The binder covers a patch on a flavin reductase like domain-containing protein from Gammaproteobacteria. The patch consists mostly of strands, bordered by loops and a short stretch of helix, and it mixes arginines with nonpolar side chains. The binder is a 64-residue minibinder that lays two helices, joined by a loop, across this surface.

Target sequence: MCQSIKTTIDIAELRKTLGVWTTGVAVASTRGADGSPVGMTINSLVSISLDPPLLGWCIDRRSASFDVFSRCSDFLISVLGHDQADLARRFATRGADKFADIEEIEEKGAAGSVPRIPGAIAWIRCRLYRCIPLGDHLMLVGEVQDFAAGGCSPLVFSRGALVSTAVVGGAAQAPISAS

Starting binder sequence: MKFTIEELYELRVEKNREVVDYVYEKYWKTGIKDSFDDEVLKEMEKLYKEIEEVEELLKELNNQ

All structures here are models, and the effects on binding are computed estimates that no experiment has tested. Each step mutates the binder and compares the result with the working design, the best one so far.

## Step 1: Positions 13 and 28

The mutations are V to I at position 13 and W to Q at position 28, both in the first helix. V13 rests against target S73 and L128. W28 nestles among target R61, F66, P133, H137 and L138 and hydrogen-bonds to the G135 backbone. Does this variant hold the modeled target more tightly?

Prediction: Seemingly not; its grip loosens. I13 keeps only S73, and Q28 makes no lasting contact. Losing the broad tryptophan ring is the likelier cause, though I13 may contribute.

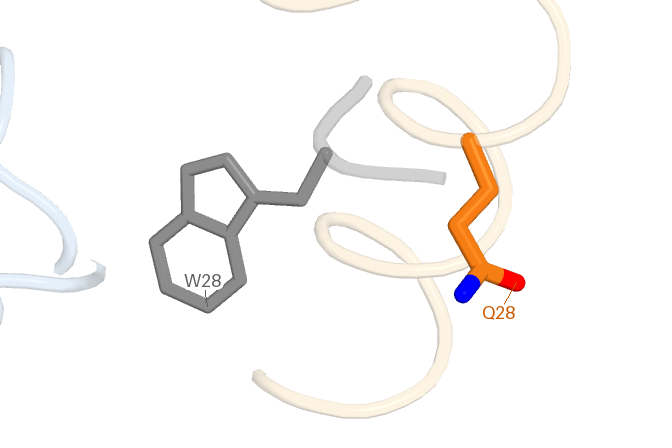
W to Q at position 28, with the old binder laid onto the new pose and no target residue near enough to draw; close-ups show old side chains in gray, new ones in orange and target residues in blue. Here and below, any dashes link polar atoms that lie close in one sampled model; the description keeps to bonds found in a majority of the models.

## Step 2: Positions 16 and 48

Take N to H at position 16 and Y to S at position 48, one in each helix. N16 lies against target L128, R130 and C131, and Y48 against R130. Both hydrogen-bond to the C131 backbone. Is predicted binding up, down or flat?

Prediction: Down, sharply. The model finds no reliable placement for the binder. Serine is probably too short to replace tyrosine, and histidine may not reproduce the amide's hydrogen bonding.

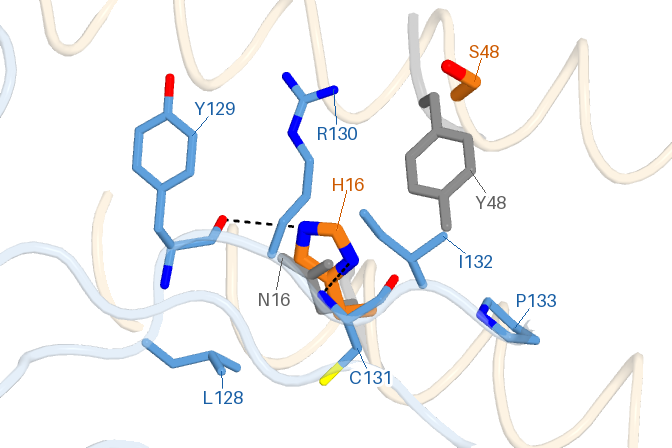
N to H at position 16 and Y to S at position 48, beside target residues L128 to P133.

## Step 3: Positions 20 and 28

Here the mutations are V to D at position 20 and W to F at position 28. V20 sits against target F66, C131 and L138, next to the area W28 covers. Does the variant gain or lose predicted affinity?

Prediction: It loses a great deal, and its position on the target becomes uncertain. Burying aspartate's charge against nonpolar residues is likely costly. Phenylalanine also lacks the ring NH that tryptophan can offer the target's G135.

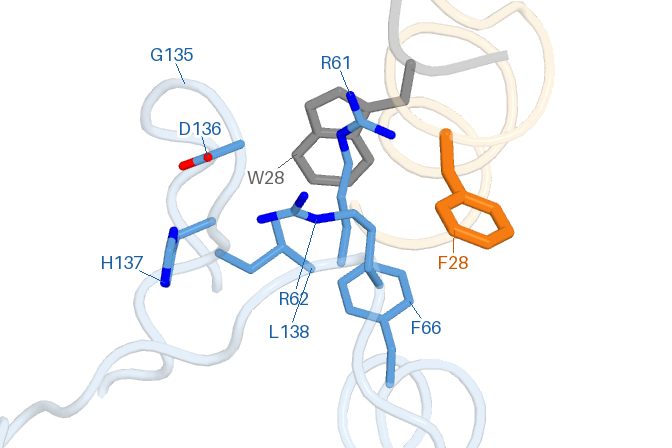
W to F at position 28, with target R61, F66, G135, H137 and L138.

## Step 4: Positions 12 and 27

Consider R to Y at position 12 and Y to F at position 27, both in the first helix. R12 forms a salt bridge with target E143, hydrogen-bonds to the L128 backbone and leans on Y129. Y27 only grazes target G135. Should we expect a boost in binding?

Prediction: No, expect a steep decline. No dependable complex emerges. The change at 27 is mild, so suspicion falls on position 12, where tyrosine cannot supply a positive charge.

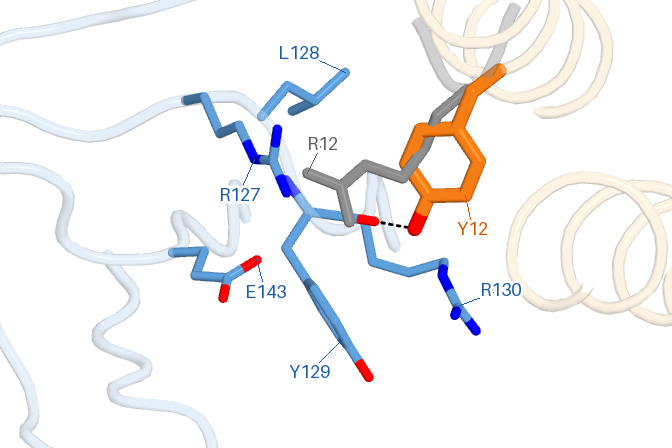
R to Y at position 12, with target R127 to R130 and E143.

## Step 5: Positions 20 and 51

This variant has V to K at position 20 and I to T at position 51. V20 faces the target's nonpolar F66, C131 and L138, while I51, in the second helix, lies along target R130. The claim is that it makes a better predicted binder. Agree or disagree?

Prediction: Disagree; it binds far worse, with no trustworthy pose. Variants with either charge at 20 have now lost, suggesting a need for a nonpolar side chain, although each carries a second mutation.

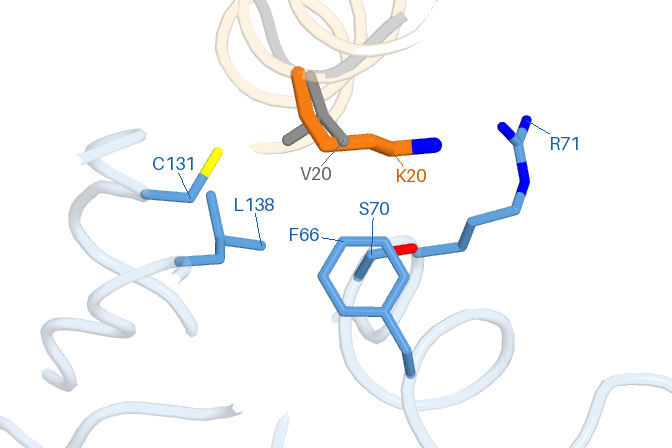
V to K at position 20, with target F66, S70, R71, C131 and L138.

## Step 6: Positions 13 and 23

The mutations are V to N at position 13 and V to W at position 23. V13 touches target S73 and L128, and V23, farther along the first helix, touches target P133. Is the modeled hold any tighter?

Prediction: Seemingly not; it loosens greatly. N13 and binder R17 gain hydrogen bonds to target S73, but N13 leaves L128. W23 reaches target R61, F66 and P133, while W28 loses F66, P133 and its bond to G135. The new tryptophan appears to crowd out the existing one.

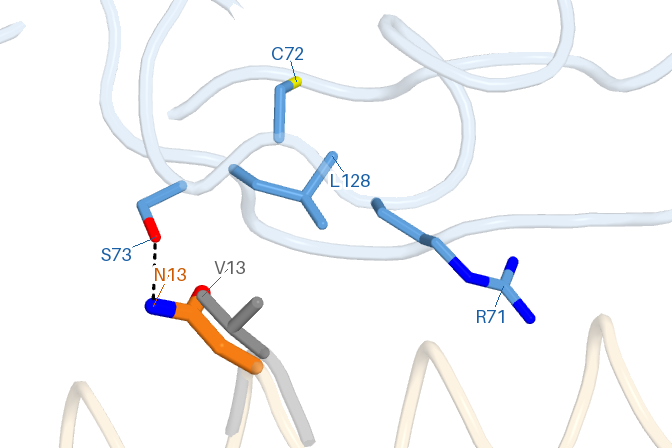
V to N at position 13, with target R71, C72, S73 and L128.

## Step 7: Positions 6 and 44

Take E to R at position 6 and M to R at position 44. E6, early in the first helix, forms a salt bridge with target R127. M44, in the second, rests on target P133. Does computed binding go up, go down or stay flat?

Prediction: Down. R6 has no stable partner, and R44 trades nonpolar contact for a hydrogen bond to the P133 backbone. Added positive charge probably suits this arginine-rich surface poorly.

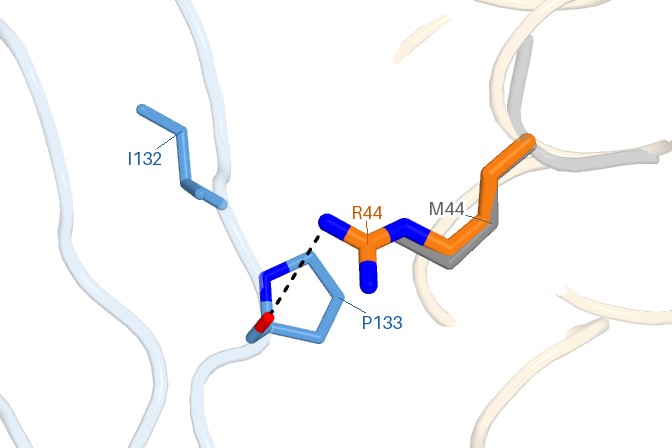
M to R at position 44, with target I132 and P133.

## Step 8: Positions 17 and 48

Consider R to Y at position 17 and Y to E at position 48. R17 lies against target R71 and hydrogen-bonds to its backbone, despite their like charges. Y48 covers target R130 and bonds to the C131 backbone. Is predicted affinity gained or lost?

Prediction: Much is lost. Y17 keeps the contact and the bond with R71, but E48 merely brushes R130, and binder N16 slips off target L128. An opposite charge seems a poor substitute for tyrosine's reach and ring surface.

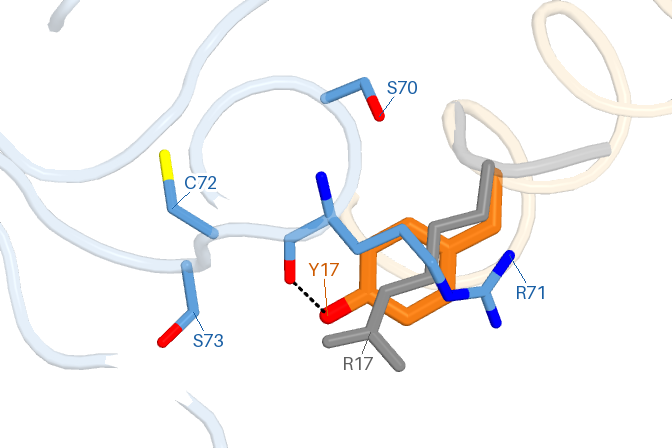
R to Y at position 17, with target S70 to S73.

## Step 9: Positions 55 and 58

The mutations are E to D at position 55 and L to I at position 58, late in the second helix. E55 touches target Y129 and forms a salt bridge with R130. L58 has no regular target contact. Should we expect binding to improve?

Prediction: Yes, a boost is likely, and this variant becomes the working design. D55 keeps the salt bridge but leaves Y129, and I58 stays clear of the target. Binder Y9 gains a hydrogen bond to target R127 as E6 loses its bridge there. The shorter acid may seat the helices better, but neither mutation can be credited alone.

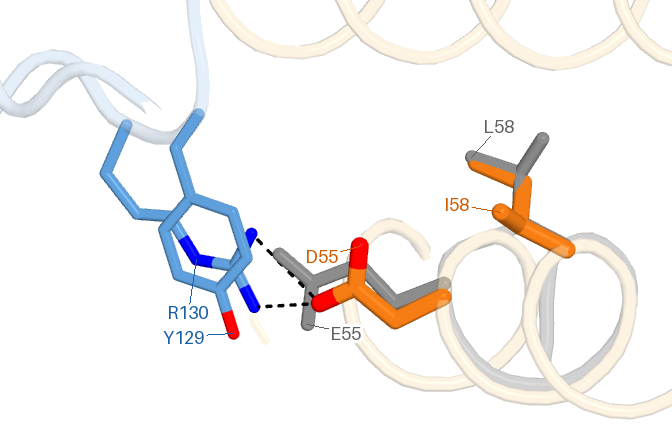
E to D at position 55 and L to I at position 58, with target Y129 and R130.

## Step 10: Positions 17 and 55

This variant has R to Q at position 17 and D to E at position 55. R17 sits against target R71, and D55 pairs with target R130. The claim is that it outperforms the working design in the model. Agree or disagree?

Prediction: Disagree; it binds worse. Q17 keeps the backbone bond to R71, and E55 touches Y129 again while bridging to R130. Yet binder N16, W28 and I51 lose touch with target L128, L138 and R130, respectively, hinting at a shifted fit.

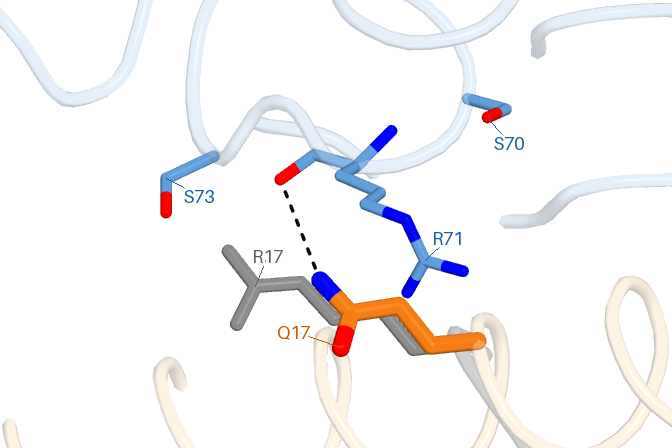
R to Q at position 17, with target S70, R71 and S73.

## Step 11: Positions 12 and 16

Take R to K at position 12 and N to K at position 16, a helical turn apart. R12 binds target E143 and the L128 backbone. In the working design, N16 hydrogen-bonds to the backbones of target Y129 and C131. Does the predicted grip tighten?

Prediction: Seemingly not; it weakens severely, and the model cannot settle on a pose. Lysine keeps the charge at 12 but lacks arginine's forked tip. At 16, it cannot both donate and accept hydrogen bonds as asparagine can. Either could matter.

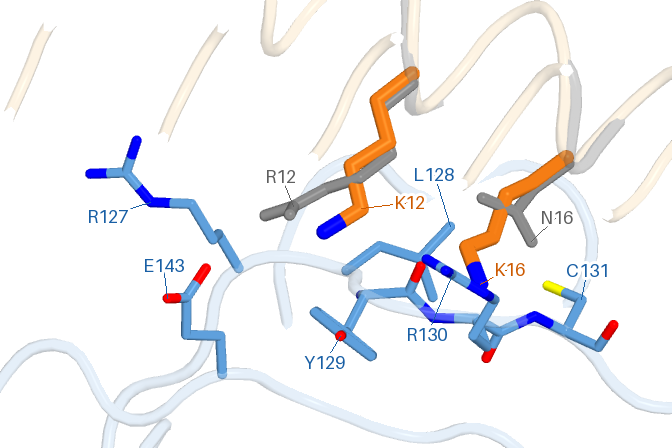
R to K at position 12 and N to K at position 16, laid onto the earlier design's pose beside target R127 to C131 and E143.

## Step 12: Positions 17 and 55

The mutations are R to K at position 17 and D to Y at position 55. R17 bonds to the backbone of target R71, and D55 forms the salt bridge to target R130. Up, down or flat for modeled binding?

Prediction: Down, by a wide margin. K17 keeps the like charge but loses the bond, while Y55 touches only Y129. Binder I51 leaves R130. Binder E52 and E6 pick up bridges to target R130 and R127, apparently without making up for those losses.

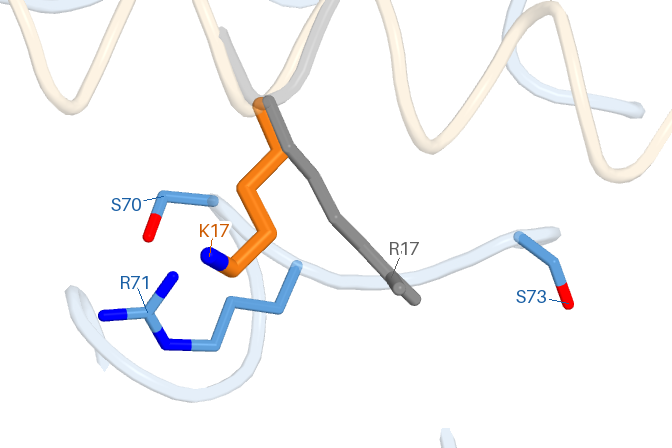
R to K at position 17, with target S70, R71 and S73.

## Step 13: Positions 12 and 16

Consider R to V at position 12 and N to I at position 16. R12 and N16 both hydrogen-bond to the backbone of the target strand running from L128 to C131. Does computed affinity rise or fall?

Prediction: It falls heavily, and no convincing pose remains. Neither new side chain can form hydrogen bonds, so the strand's polar groups would likely be covered without partners.

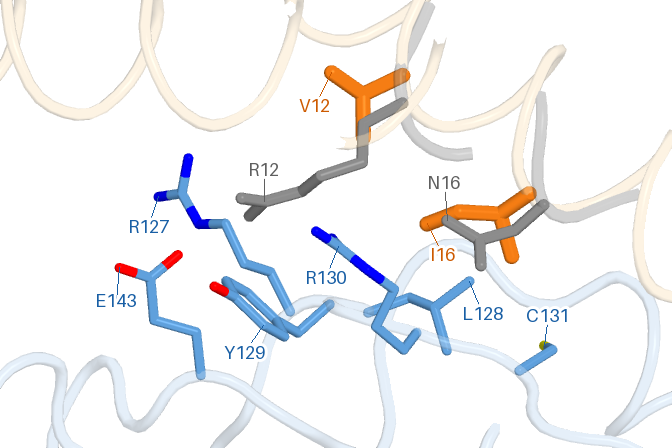
R to V at position 12 and N to I at position 16, laid onto the earlier design's pose beside target R127 to C131 and E143.

## Step 14: Positions 12 and 51

Here we have R to F at position 12 and I to Y at position 51. R12 engages target L128, Y129 and E143, and I51 flanks target R130. Should we expect stronger binding?

Prediction: No, expect a large drop. The binder's placement is again unreliable. Phenylalanine offers E143 no partner, and tyrosine may be too bulky at 51.

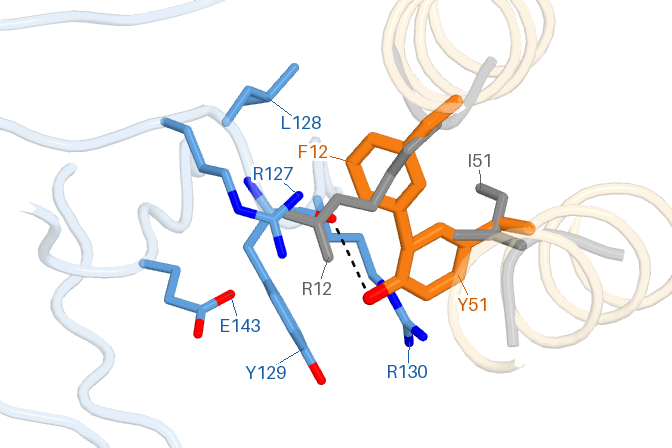
R to F at position 12 and I to Y at position 51, with target R127 to R130 and E143.

## Step 15: Positions 17 and 51

This variant has R to E at position 17 and I to L at position 51. R17 meets both the side chain and backbone of target R71, and I51 touches target R130. The claim is that predicted binding improves. Agree or disagree?

Prediction: Disagree; it binds worse. L51 still touches R130. E17 stays against R71 but loses the backbone bond and forms no salt bridge. That bond cannot be the whole story, since losing variants with Y17 or Q17 retain it.

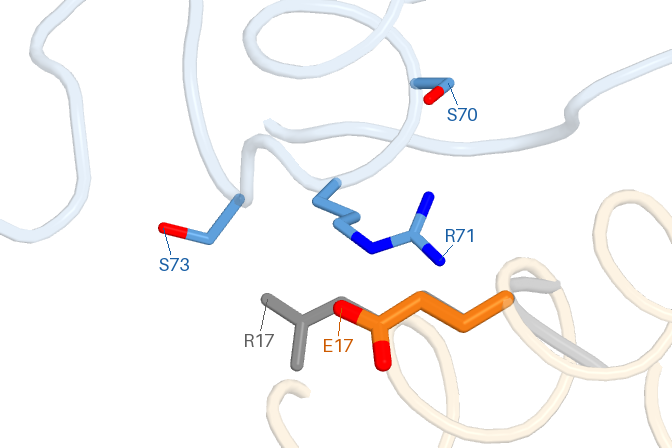
R to E at position 17, with target S70, R71 and S73.

## Step 16: Positions 22 and 37

The mutations are Y to E at position 22, in the first helix, and D to P at position 37, in the loop. Neither old residue makes lasting contact with the target. Does the variant hold on more tightly in the model?

Prediction: Seemingly yes, and it becomes the working design. Neither new residue engages the target, so contacts do not explain the gain. Proline might stiffen the loop, or glutamate might suit an exposed helix position.

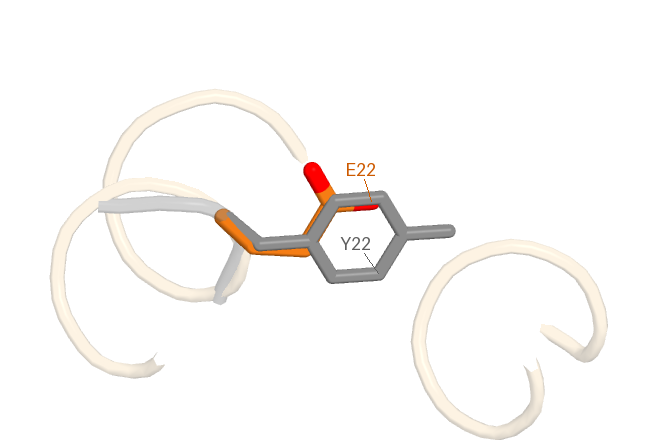
Y to E at position 22, with no target residue near enough to draw.

## Step 17: Positions 13 and 27

Take V to T at position 13 and Y to V at position 27. V13 rests on target S73 and L128, and Y27 skims target G135. Is predicted binding up, down or flat?

Prediction: Down, steeply. T13 only brushes target C72 and S73, and V27 makes no steady contact. Like I13 and N13, T13 misses L128, suggesting that valine's shape and nonpolar character both matter. Valine at 27 may also weaken the helix.

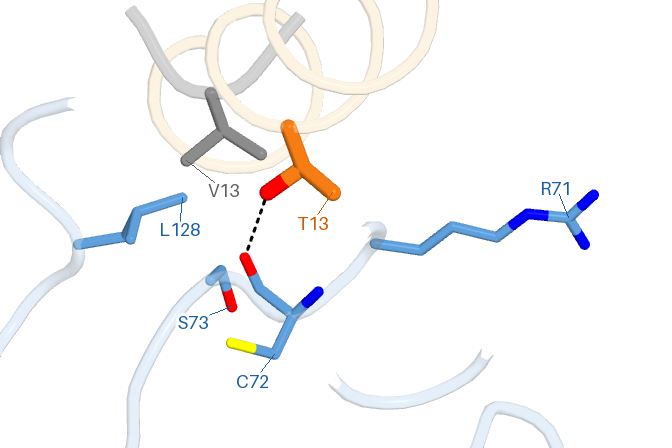
V to T at position 13, with target R71, C72, S73 and L128.

## Step 18: Positions 17 and 55

Consider R to Q at position 17 and D to L at position 55. R17 bonds to the backbone of target R71, and D55 offsets the charge of target R130. Does the variant gain or lose modeled affinity?

Prediction: It loses a lot. Q17 keeps the bond, but L55 touches only Y129. As in step 12, I51 leaves R130 while E52 and E6 gain salt bridges. Q17 costs less alongside E55 in step 10, which points to the value of an acid at 55.

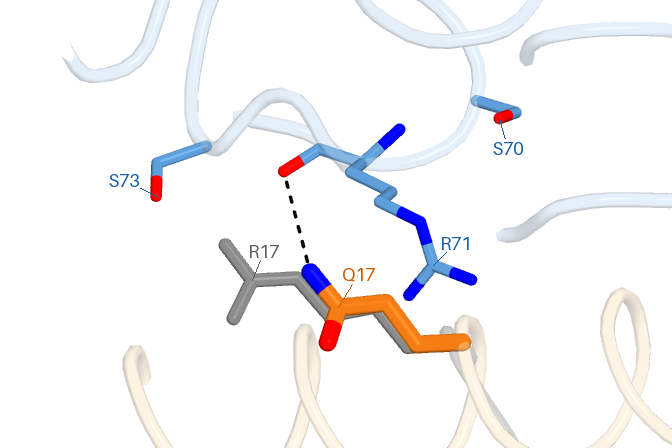
R to Q at position 17, with target S70, R71 and S73.

## What the target favors

The best design overall comes from step 16. It carries Y to E at position 22, D to P at position 37, E to D at position 55 and L to I at position 58. It has a confidently modeled interface and is predicted to bind better than the starting design.

Final binder sequence: MKFTIEELYELRVEKNREVVDEVYEKYWKTGIKDSFPDEVLKEMEKLYKEIEEVDELIKELNNQ

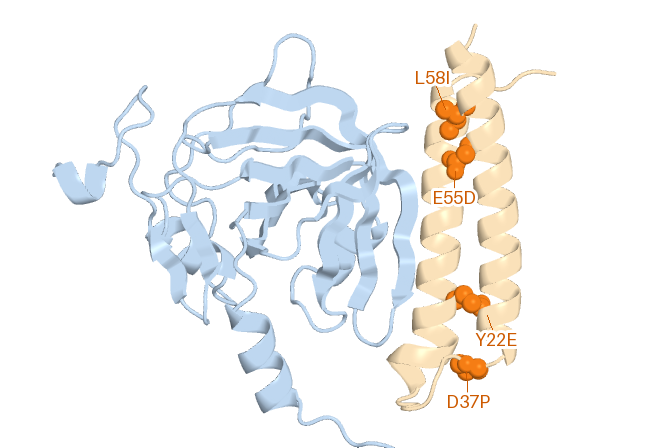
The whole final complex, with the target in pale blue, the binder in pale orange and side chains that differ from the start as orange spheres.

Because mutations come in pairs, preferences at single positions are inferences. Along the target strand from L128 to C131, the predictions favor side chains that hydrogen-bond to the backbone: binder R12, which also pairs with target E143, together with N16 and Y48. Target R130 favors an acid at binder position 55, aspartate in the best design, with nonpolar I51 alongside. Binder Y9 meets target R127, while R17 and D21 meet target R71.

The nonpolar area around target F66, P133 and L138 favors a large tryptophan at binder position 28 and a small valine at 20, with V19, V23, F36 and M44 surrounding P133. Valine also appears to suit position 13, against target S73 and L128.

The predictions argue against charge at 20, bulk at 23, added arginines at 6 and 44, and removing the acid at 55. They favor keeping R12, N16, R17, W28 and Y48, and seeking gains at the rim of the interface or outside it.